How can a small helical protein grip a patch where greasy aromatic rings lie among histidines, charged side chains and backbone groups? It has to cover the rings without leaving polar atoms buried and unpaired. That is the problem posed by this strand-and-loop surface of a Streptomyces glyoxalase/bleomycin resistance protein/dioxygenase.

Target sequence: MARMETNRADDIGGGCGADEEVIPVLRVADAAVAVAWYARLGFVQQWEHRFEPGLPVFTEVARGRVRLFLSEHMGDARPDTLVHLRVTDLDAVAAEFGAEPEEQPWGRETELRDPDGNRLRVGSVDG

Starting binder: QRRLTPEQNRIVLAVYRDYFERLAREQGFTDEEIERAARAYAERPGPATAEELRAWFAEFKRRNQ

Folding the sequences together gives this model.
């Protein structure tokens, strides 16, 4: 049975490349506050962990296939992290935050800051 | 409320390593025993609370005497 070969990226990696991901870890002071903020950006909390009351919380939020970890641990992530986020609904995101996307040579974008100073440069998947 | 998946256990171990080790040392684990316990914790769905983790350590030590 002959294999079909093409130059497309999905043929080269098969399913392996599609399963690979990068999950940023963002430092947050209060996971509950951060989760509520990221919910406005369309992220939904997937799980959270703390072995006992009083310990720092670690949590995951996701928007579709985009996953972020939010960590209260001081030694985990550094504060003031920058990530680019490409979304299908840039205008809706911008409206939620009262922002106007700026025209750049590389496309439209708006920069948001979460409650802890992490920066999200939000652009469109379409450029 | 729910037990952690193996993937979540590995993330939790990486993030809470200092807490994990301190709790093990309180129960008499040596550094070598801690490393073995950490590997075992990473491989299976496991404890999500401090009370569950303490019980898990006690059982681990019993099984590995």
């Amino acid at each position: 049975m002959a294999r079909m070969e093409t130059n497309r990226a999905d043929d080269i990696g098969g399913g392996c490349g599609a399963d690979e991901e990068v999950i940023p870890v963002l430092r947050v002071a209060d996971a509950a506050v951060a989760v509520a903020w990221y919910a406005r950006l369309g992220f939904v909390q997937q799980w959270e962990h703390r072995f006992e009351p009083g310990l720092p919380v670690f949590t995951e939020v996701a928007r579709g296939r985009v996953r972020l970890f939010l960590s209260e641990h001081m030694g985990d992530a550094r504060p003031d992290t920058l990530v680019h986020l490409r979304v299908t609904d840039l205008d809706a995101v911008a409206a939620e935050f009262g922002a106007e996307p700026e025209e750049q040579p590389w496309g439209r974008e708006t920069e948001l800051r979460d409650p802890d100073g992490n920066r999200l440069r939000v652009g469109s998947v379409d450029g | 409320q729910r037990r952690l998946t193996p993937e979540q256990n590995r993330i939790v171990l990486a993030v809470y390593r200092d807490y994990f080790e301190r709790l093990a040392r309180e129960q008499g684990f040596t550094d070598e025993e801690i490393e073995r316990a950490a590997r075992a914790y990473a491989e299976r769905p496991g404890p999500a609370t401090a009370e569950e983790l303490r019980a898990w350590f006690a059982e681990f030590k019993r099984r590995n005497q």

All structures here are computed, and every outcome is a computational prediction that no experiment has checked. Each variant is compared with the parent, the best design up to that point, and its changes are carried forward only if it becomes the new parent.

What does phenylalanine in place of the binder's Tyr19 do?

Result: Affinity is expected to stay about the same, and the parent is kept. Both rings pack from helix 1 against the target's Phe51, Glu52 and Leu55. The hydrogen bond to Glu52 disappears with the hydroxyl, so it seems to add little here.

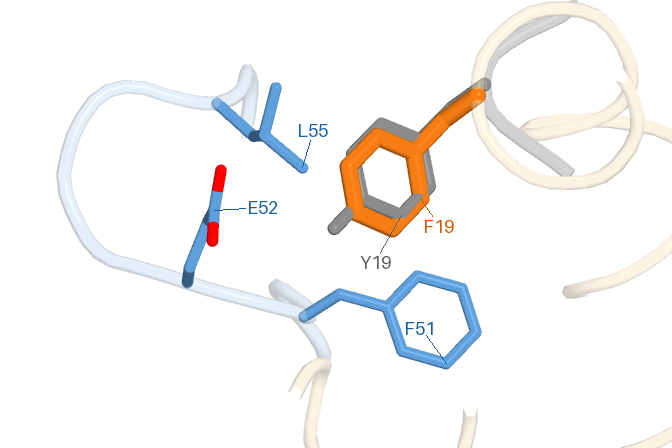
Phenylalanine in place of Tyr19 beside target Phe51, Glu52 and Leu55, with the old side chain gray, the new one orange and the target's residues blue. Only one of the repeated predictions is pictured each time, with dashes for its possible hydrogen bonds; the text goes by what most predictions agree on, which may be fewer bonds.

What about methionine in place of Gln8, with aspartate in place of Tyr41?

Result: The pair is expected to reduce affinity greatly. In the parent, Gln8 of helix 1 rests on the target's Trp47, while Tyr41 of helix 2 only grazes Phe51. The variant cannot be placed reliably on the target, and either change could be responsible.

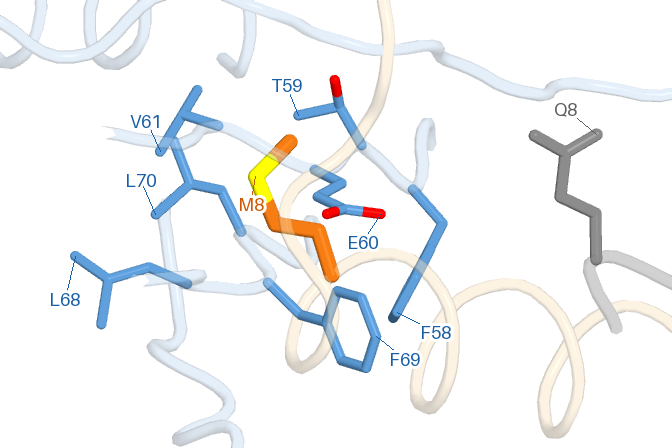
Methionine in place of Gln8, overlaid on the parent's pose, near target Phe58, Glu60 and Phe69.

How does the binder fare with tryptophan in place of Tyr16 and valine in place of Leu53?

Result: This variant is expected to reduce affinity. Tyr16, in helix 1, packs among target rings and hydrogen-bonds to His73 and the backbone of His49, Pro56 and Phe58. Tryptophan packs on Phe51, Pro56 and His73 but makes none of those bonds, a plausible cost. Val53, in helix 3, still meets Phe51, and its share is unknown.

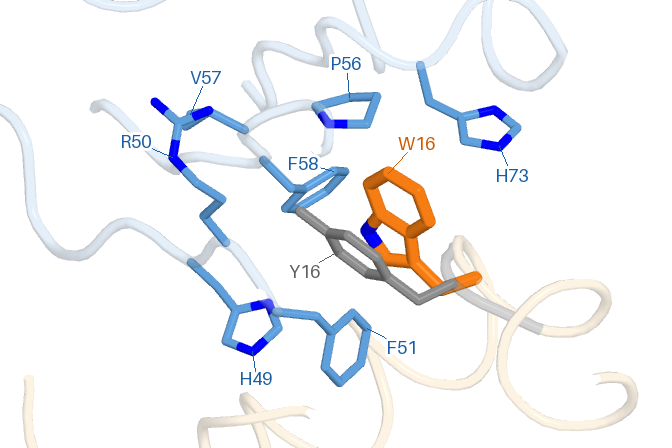
Tryptophan in place of Tyr16 among target His49, Phe51, Pro56, Phe58 and His73.

What follows from serine in place of Val15 and valine in place of Pro47?

Result: Together they are expected to enhance affinity, and this variant becomes the parent. Val15, in helix 1, lies against the target's Phe58 and His73. Serine stays against His73, makes a backbone hydrogen bond to it and also bonds to Asp76, which may suit this polar edge better. The binder's loop residue 47 makes only glancing contact before and after, but its contribution cannot be separated.

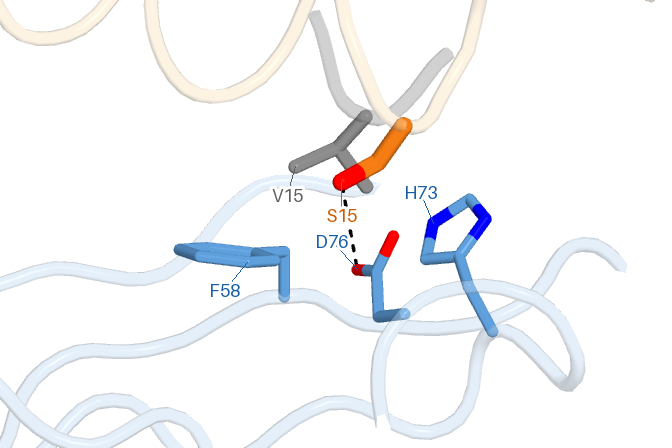
Serine in place of Val15 with target Phe58, His73 and Asp76.

And serine in place of Ile11, with leucine in place of Ser15?

Result: These changes are expected to reduce affinity sharply, and no dependable pose emerges. Ile11, in helix 1, covers the target's Phe58 and Phe69, which a small polar serine would do poorly. Leucine, for its part, has no hydroxyl to offer Asp76. Either loss may matter.

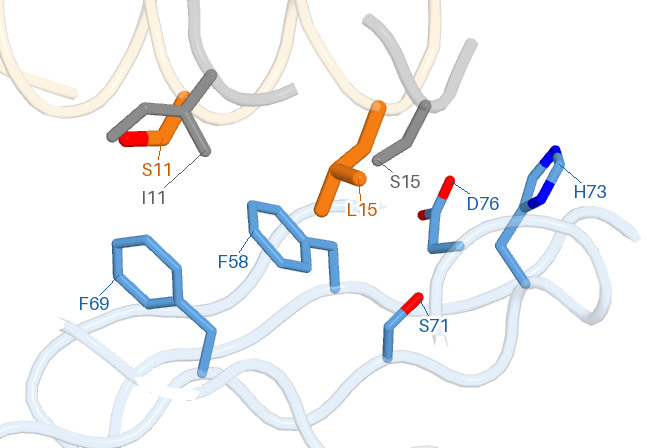
Serine in place of Ile11 and leucine in place of Ser15, with target Phe58, Phe69, His73 and Asp76.

What happens with phenylalanine in place of Leu53?

Result: The larger side chain is expected to reduce affinity greatly. Both residues pack on the target's Phe51, and the binder's Arg54 even gains a salt bridge to Glu52. The contacts do not explain the decline.

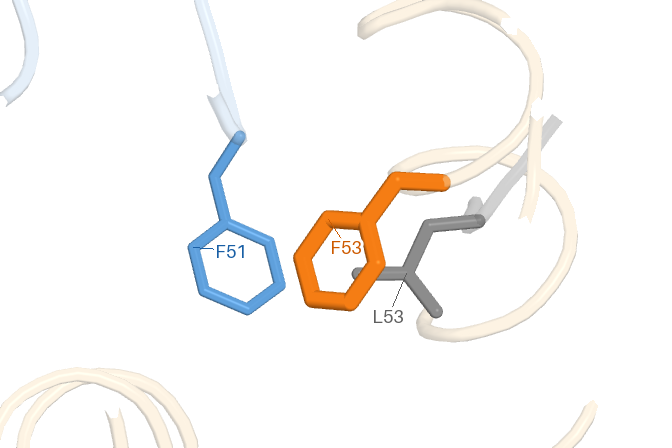
Phenylalanine in place of Leu53 beside target Phe51.

What is the effect of serine in place of Gln8?

Result: This single change is expected to reduce affinity steeply. Serine hardly reaches the target's Trp47, where glutamine packs, and the binder's Leu4 loses its contact with His49. Although Tyr16 gains hydrogen bonds, glutamine's fit against Trp47 seems to matter more.

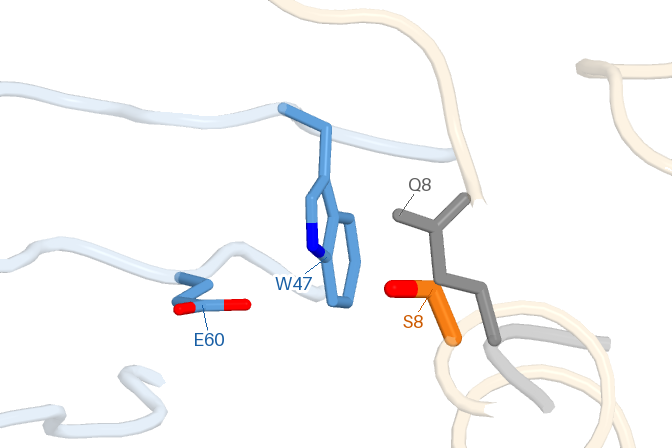
Serine in place of Gln8 near target Trp47 and Glu60.

How do asparagine in place of Ser15 and arginine in place of Tyr19 perform?

Result: The combination is expected to reduce affinity. Asparagine keeps a bond to the target's Asp76 but trades His73 for Phe58. Arginine touches Phe51 while giving up Glu52 and Leu55, and the binder's Tyr16 loses its bond to the Pro56 backbone. Poorer coverage of the target's loop may contribute.

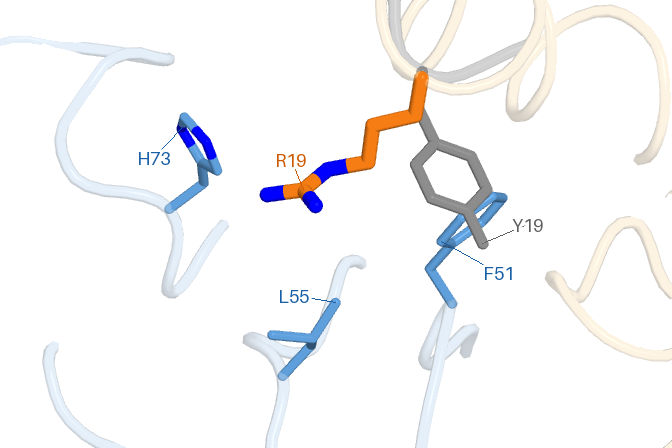
Arginine in place of Tyr19, with the parent overlaid on the new pose, near target Phe51, Leu55 and His73.

What comes of leucine in place of Val12 and glutamine in place of Tyr16?

Result: They are expected to reduce affinity greatly, with the binder's placement left uncertain. Val12, in helix 1, sits against the target's Trp47 and His49, where leucine might be crowded. Glutamine can hydrogen-bond but lacks the ring that Tyr16 lays against His49, Phe51, Leu55 and His73.

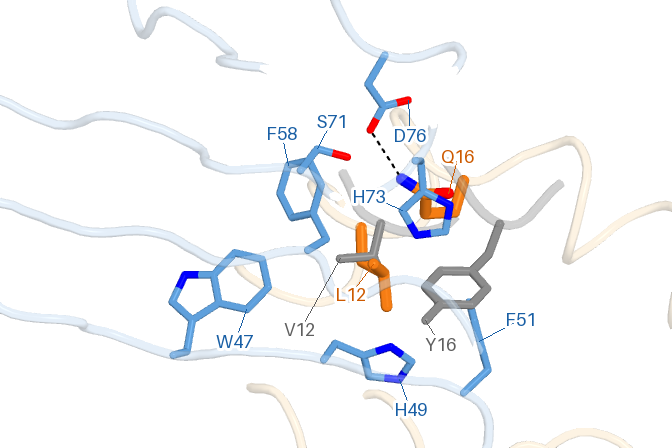
Leucine in place of Val12 and glutamine in place of Tyr16, with target Trp47, His49, Phe51 and His73.

What if the binder has glutamate in place of Val12 and leucine in place of Ala48?

Result: This pairing is expected to reduce affinity markedly, and the model gives no trustworthy pose. Glutamate would bring a charge to where valine packs on the target's Trp47, possibly at a high cost in lost water. The binder's Ala48, in a loop, merely brushes His49, Arg50 and Phe51; leucine's own effect is unknown.

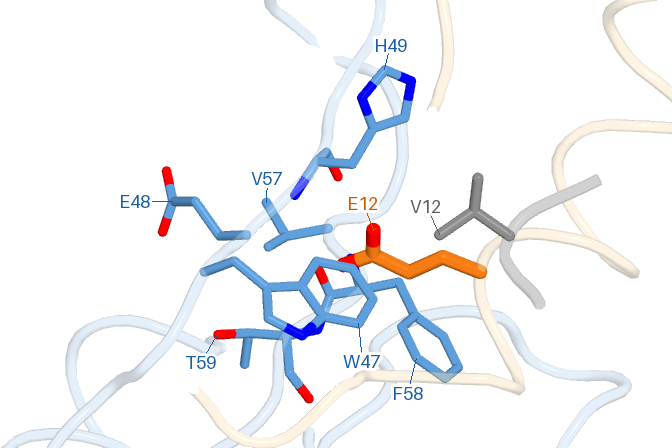
Glutamate in place of Val12, overlaid on the parent's pose, near target Trp47, His49 and Phe58.

What about isoleucine in place of Leu4, with asparagine in place of Tyr41?

Result: The variant is expected to reduce affinity greatly. Leu4, in the opening loop, packs on the target's Trp47 and His49, whereas isoleucine keeps only His49. Position 41 loses its faint touch on Phe51, and the binder's Tyr19 loses its bond to Glu52. These modest shifts do not readily explain so large a drop.

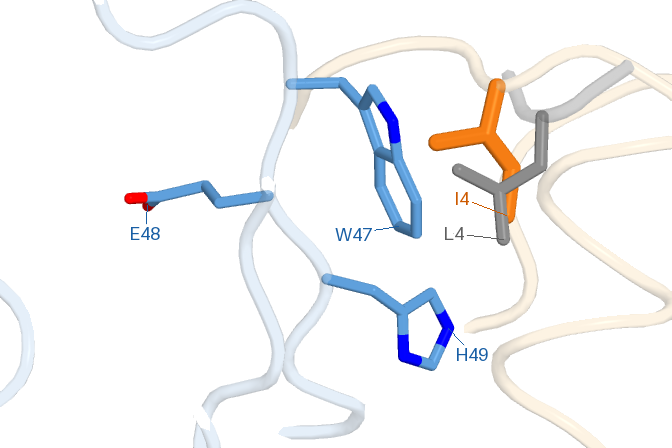
Isoleucine in place of Leu4 near target Trp47, Glu48 and His49.

What does arginine in place of Ala48 do?

Result: It is expected to enhance affinity and is carried into a new parent. Where alanine scarcely meets the target, arginine hydrogen-bonds to His49 and the backbone of Glu48. The binder's Tyr16 also regains its bond to the His49 backbone. A long hydrogen-bond donor appears well suited to this strand.

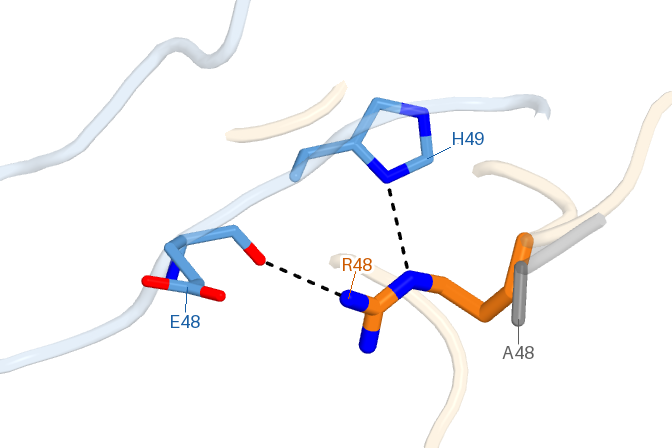
Arginine in place of Ala48 with target Glu48 and His49.

How does leucine in place of Tyr16 fare?

Result: Leucine is expected to reduce affinity drastically, and no reliable pose is found. It offers neither the flat ring nor the hydroxyl of Tyr16, which bonds to the target's His73 and the backbone of His49 and Pro56. With the tryptophan and glutamine variants, this suggests that the site needs tyrosine's particular combination of shape and polarity.

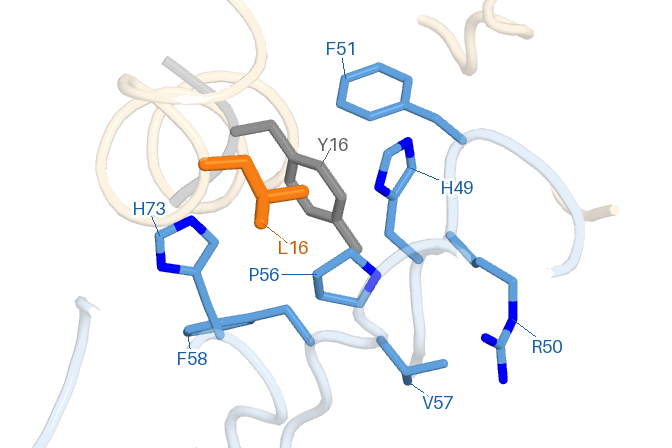
Leucine in place of Tyr16 among target His49, Phe51, Pro56 and His73.

And tyrosine in place of Ala50?

Result: The change is expected to reduce affinity greatly. This helix 3 position keeps its backbone-to-backbone hydrogen bond with the target's Phe51, and the ring packs on Glu52. Elsewhere, however, the binder's Glu7 loses its salt bridge to Arg67, Ser15 its packing on His73, and Tyr16 its bond to the His49 backbone. The added bulk may shift the whole binder.

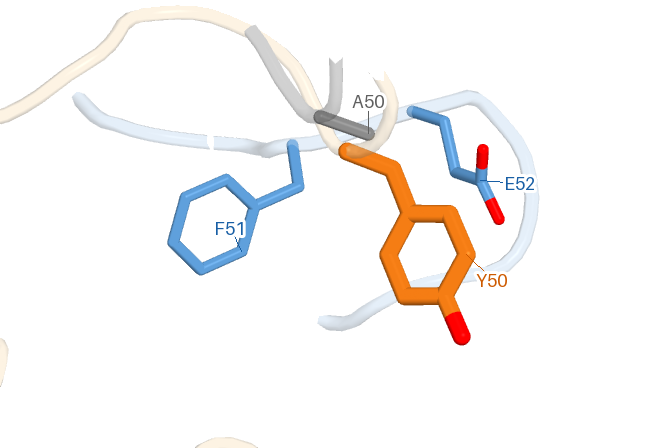
Tyrosine in place of Ala50 beside target Phe51 and Glu52.

What follows from isoleucine in place of Leu4 and lysine in place of Glu7?

Result: Jointly they are expected to reduce affinity severely, leaving the pose in doubt. Glu7, in helix 1, lies near the target's Glu21 but pairs with Arg67, which lysine would repel. Leu4 packs on His49, and its isoleucine replacement also appears in an earlier poor variant, so the charge reversal cannot be singled out.

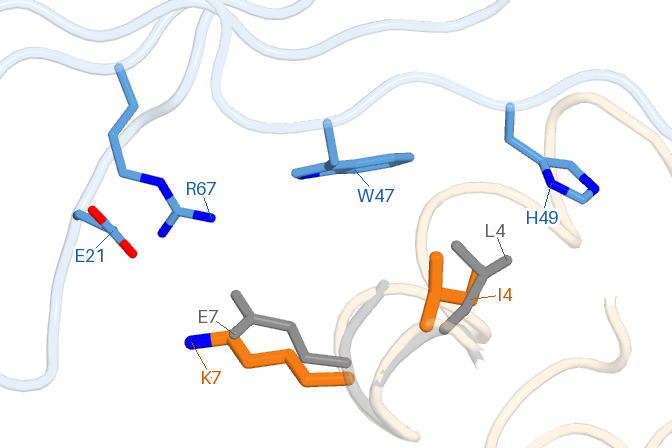
Isoleucine in place of Leu4 and lysine in place of Glu7, overlaid on the parent's pose, with target Glu21, Trp47, His49 and Arg67.

What happens with glycine in place of Ala42 and glutamate in place of Arg44?

Result: The two are expected to enhance affinity, and both pass into the new parent. Neither position, in helix 2 and the following loop, contacts the target steadily before or after. An effect on the binder's own shape or charge is possible, but the contacts offer no explanation.

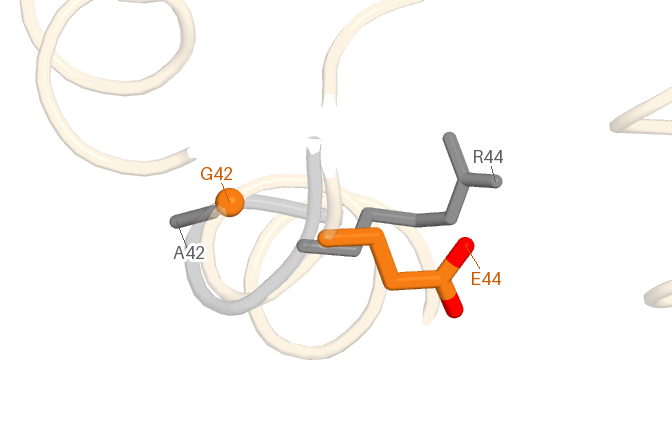
Glycine in place of Ala42 and glutamate in place of Arg44, with no target residue close enough to draw.

What is the effect of glutamine in place of Arg48?

Result: Glutamine is expected to reduce affinity, so arginine stays. The shorter, neutral side chain only skims the target, losing the bonds to His49 and the Glu48 backbone, while the binder's Tyr16 loses bonds to His73 and the His49 backbone. Polarity alone seems insufficient here.

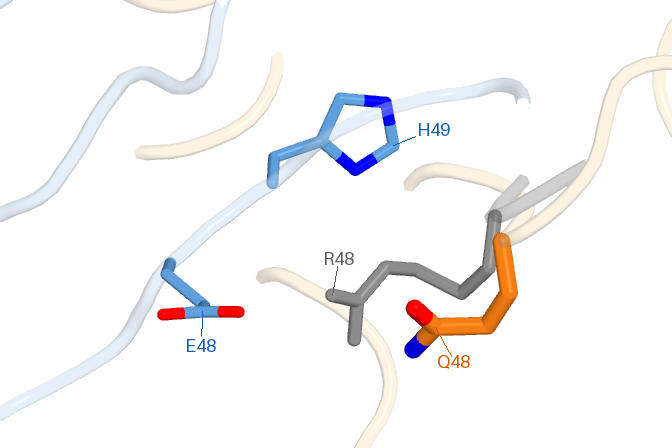
Glutamine in place of Arg48 near target Glu48 and His49.

The best design overall carries Ser15, Gly42, Glu44, Val47 and Arg48. It is expected to enhance affinity greatly over the starting binder, and its interface is modelled with confidence.

Final binder: QRRLTPEQNRIVLASYRDYFERLAREQGFTDEEIERAARAYGEEPGVRTAEELRAWFAEFKRRNQ

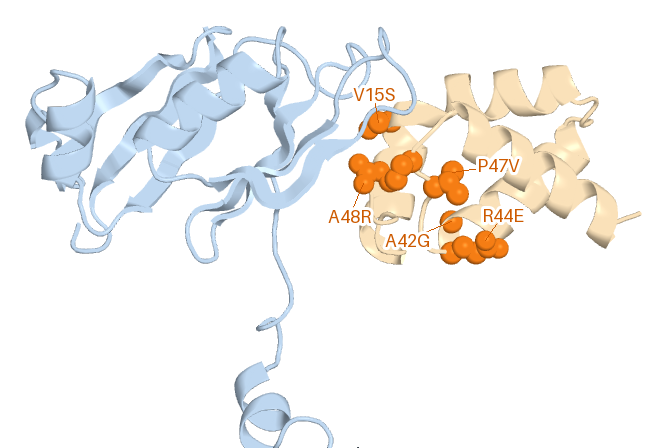
The final complex, with the target pale blue, the binder pale orange and side chains that differ from the start as orange spheres.

For this target, the predictions favor a helix that covers the aromatic patch and pairs with the polar groups around it. On the binder, Tyr16 is central, supplying both ring packing and hydrogen bonds. Leu4, Ile11 and Val12 provide nonpolar cover for the target's His49, Trp47, Phe58 and Phe69, although their replacements are only tried alongside other changes. Position 8 favors glutamine's reach to Trp47, position 15 a small polar residue facing His73 and Asp76, and position 19 an aromatic ring, with the hydroxyl optional.

Beyond that helix, the predictions favor the binder's Arg48 bonding to the target's Glu48 and His49, with a small Ala50 and an aliphatic Leu53 against Phe51. They argue against replacing Tyr16, shortening positions 8 or 48, and putting aromatic bulk at 50 or 53, and more tentatively against polar or charged residues at 11 and 12.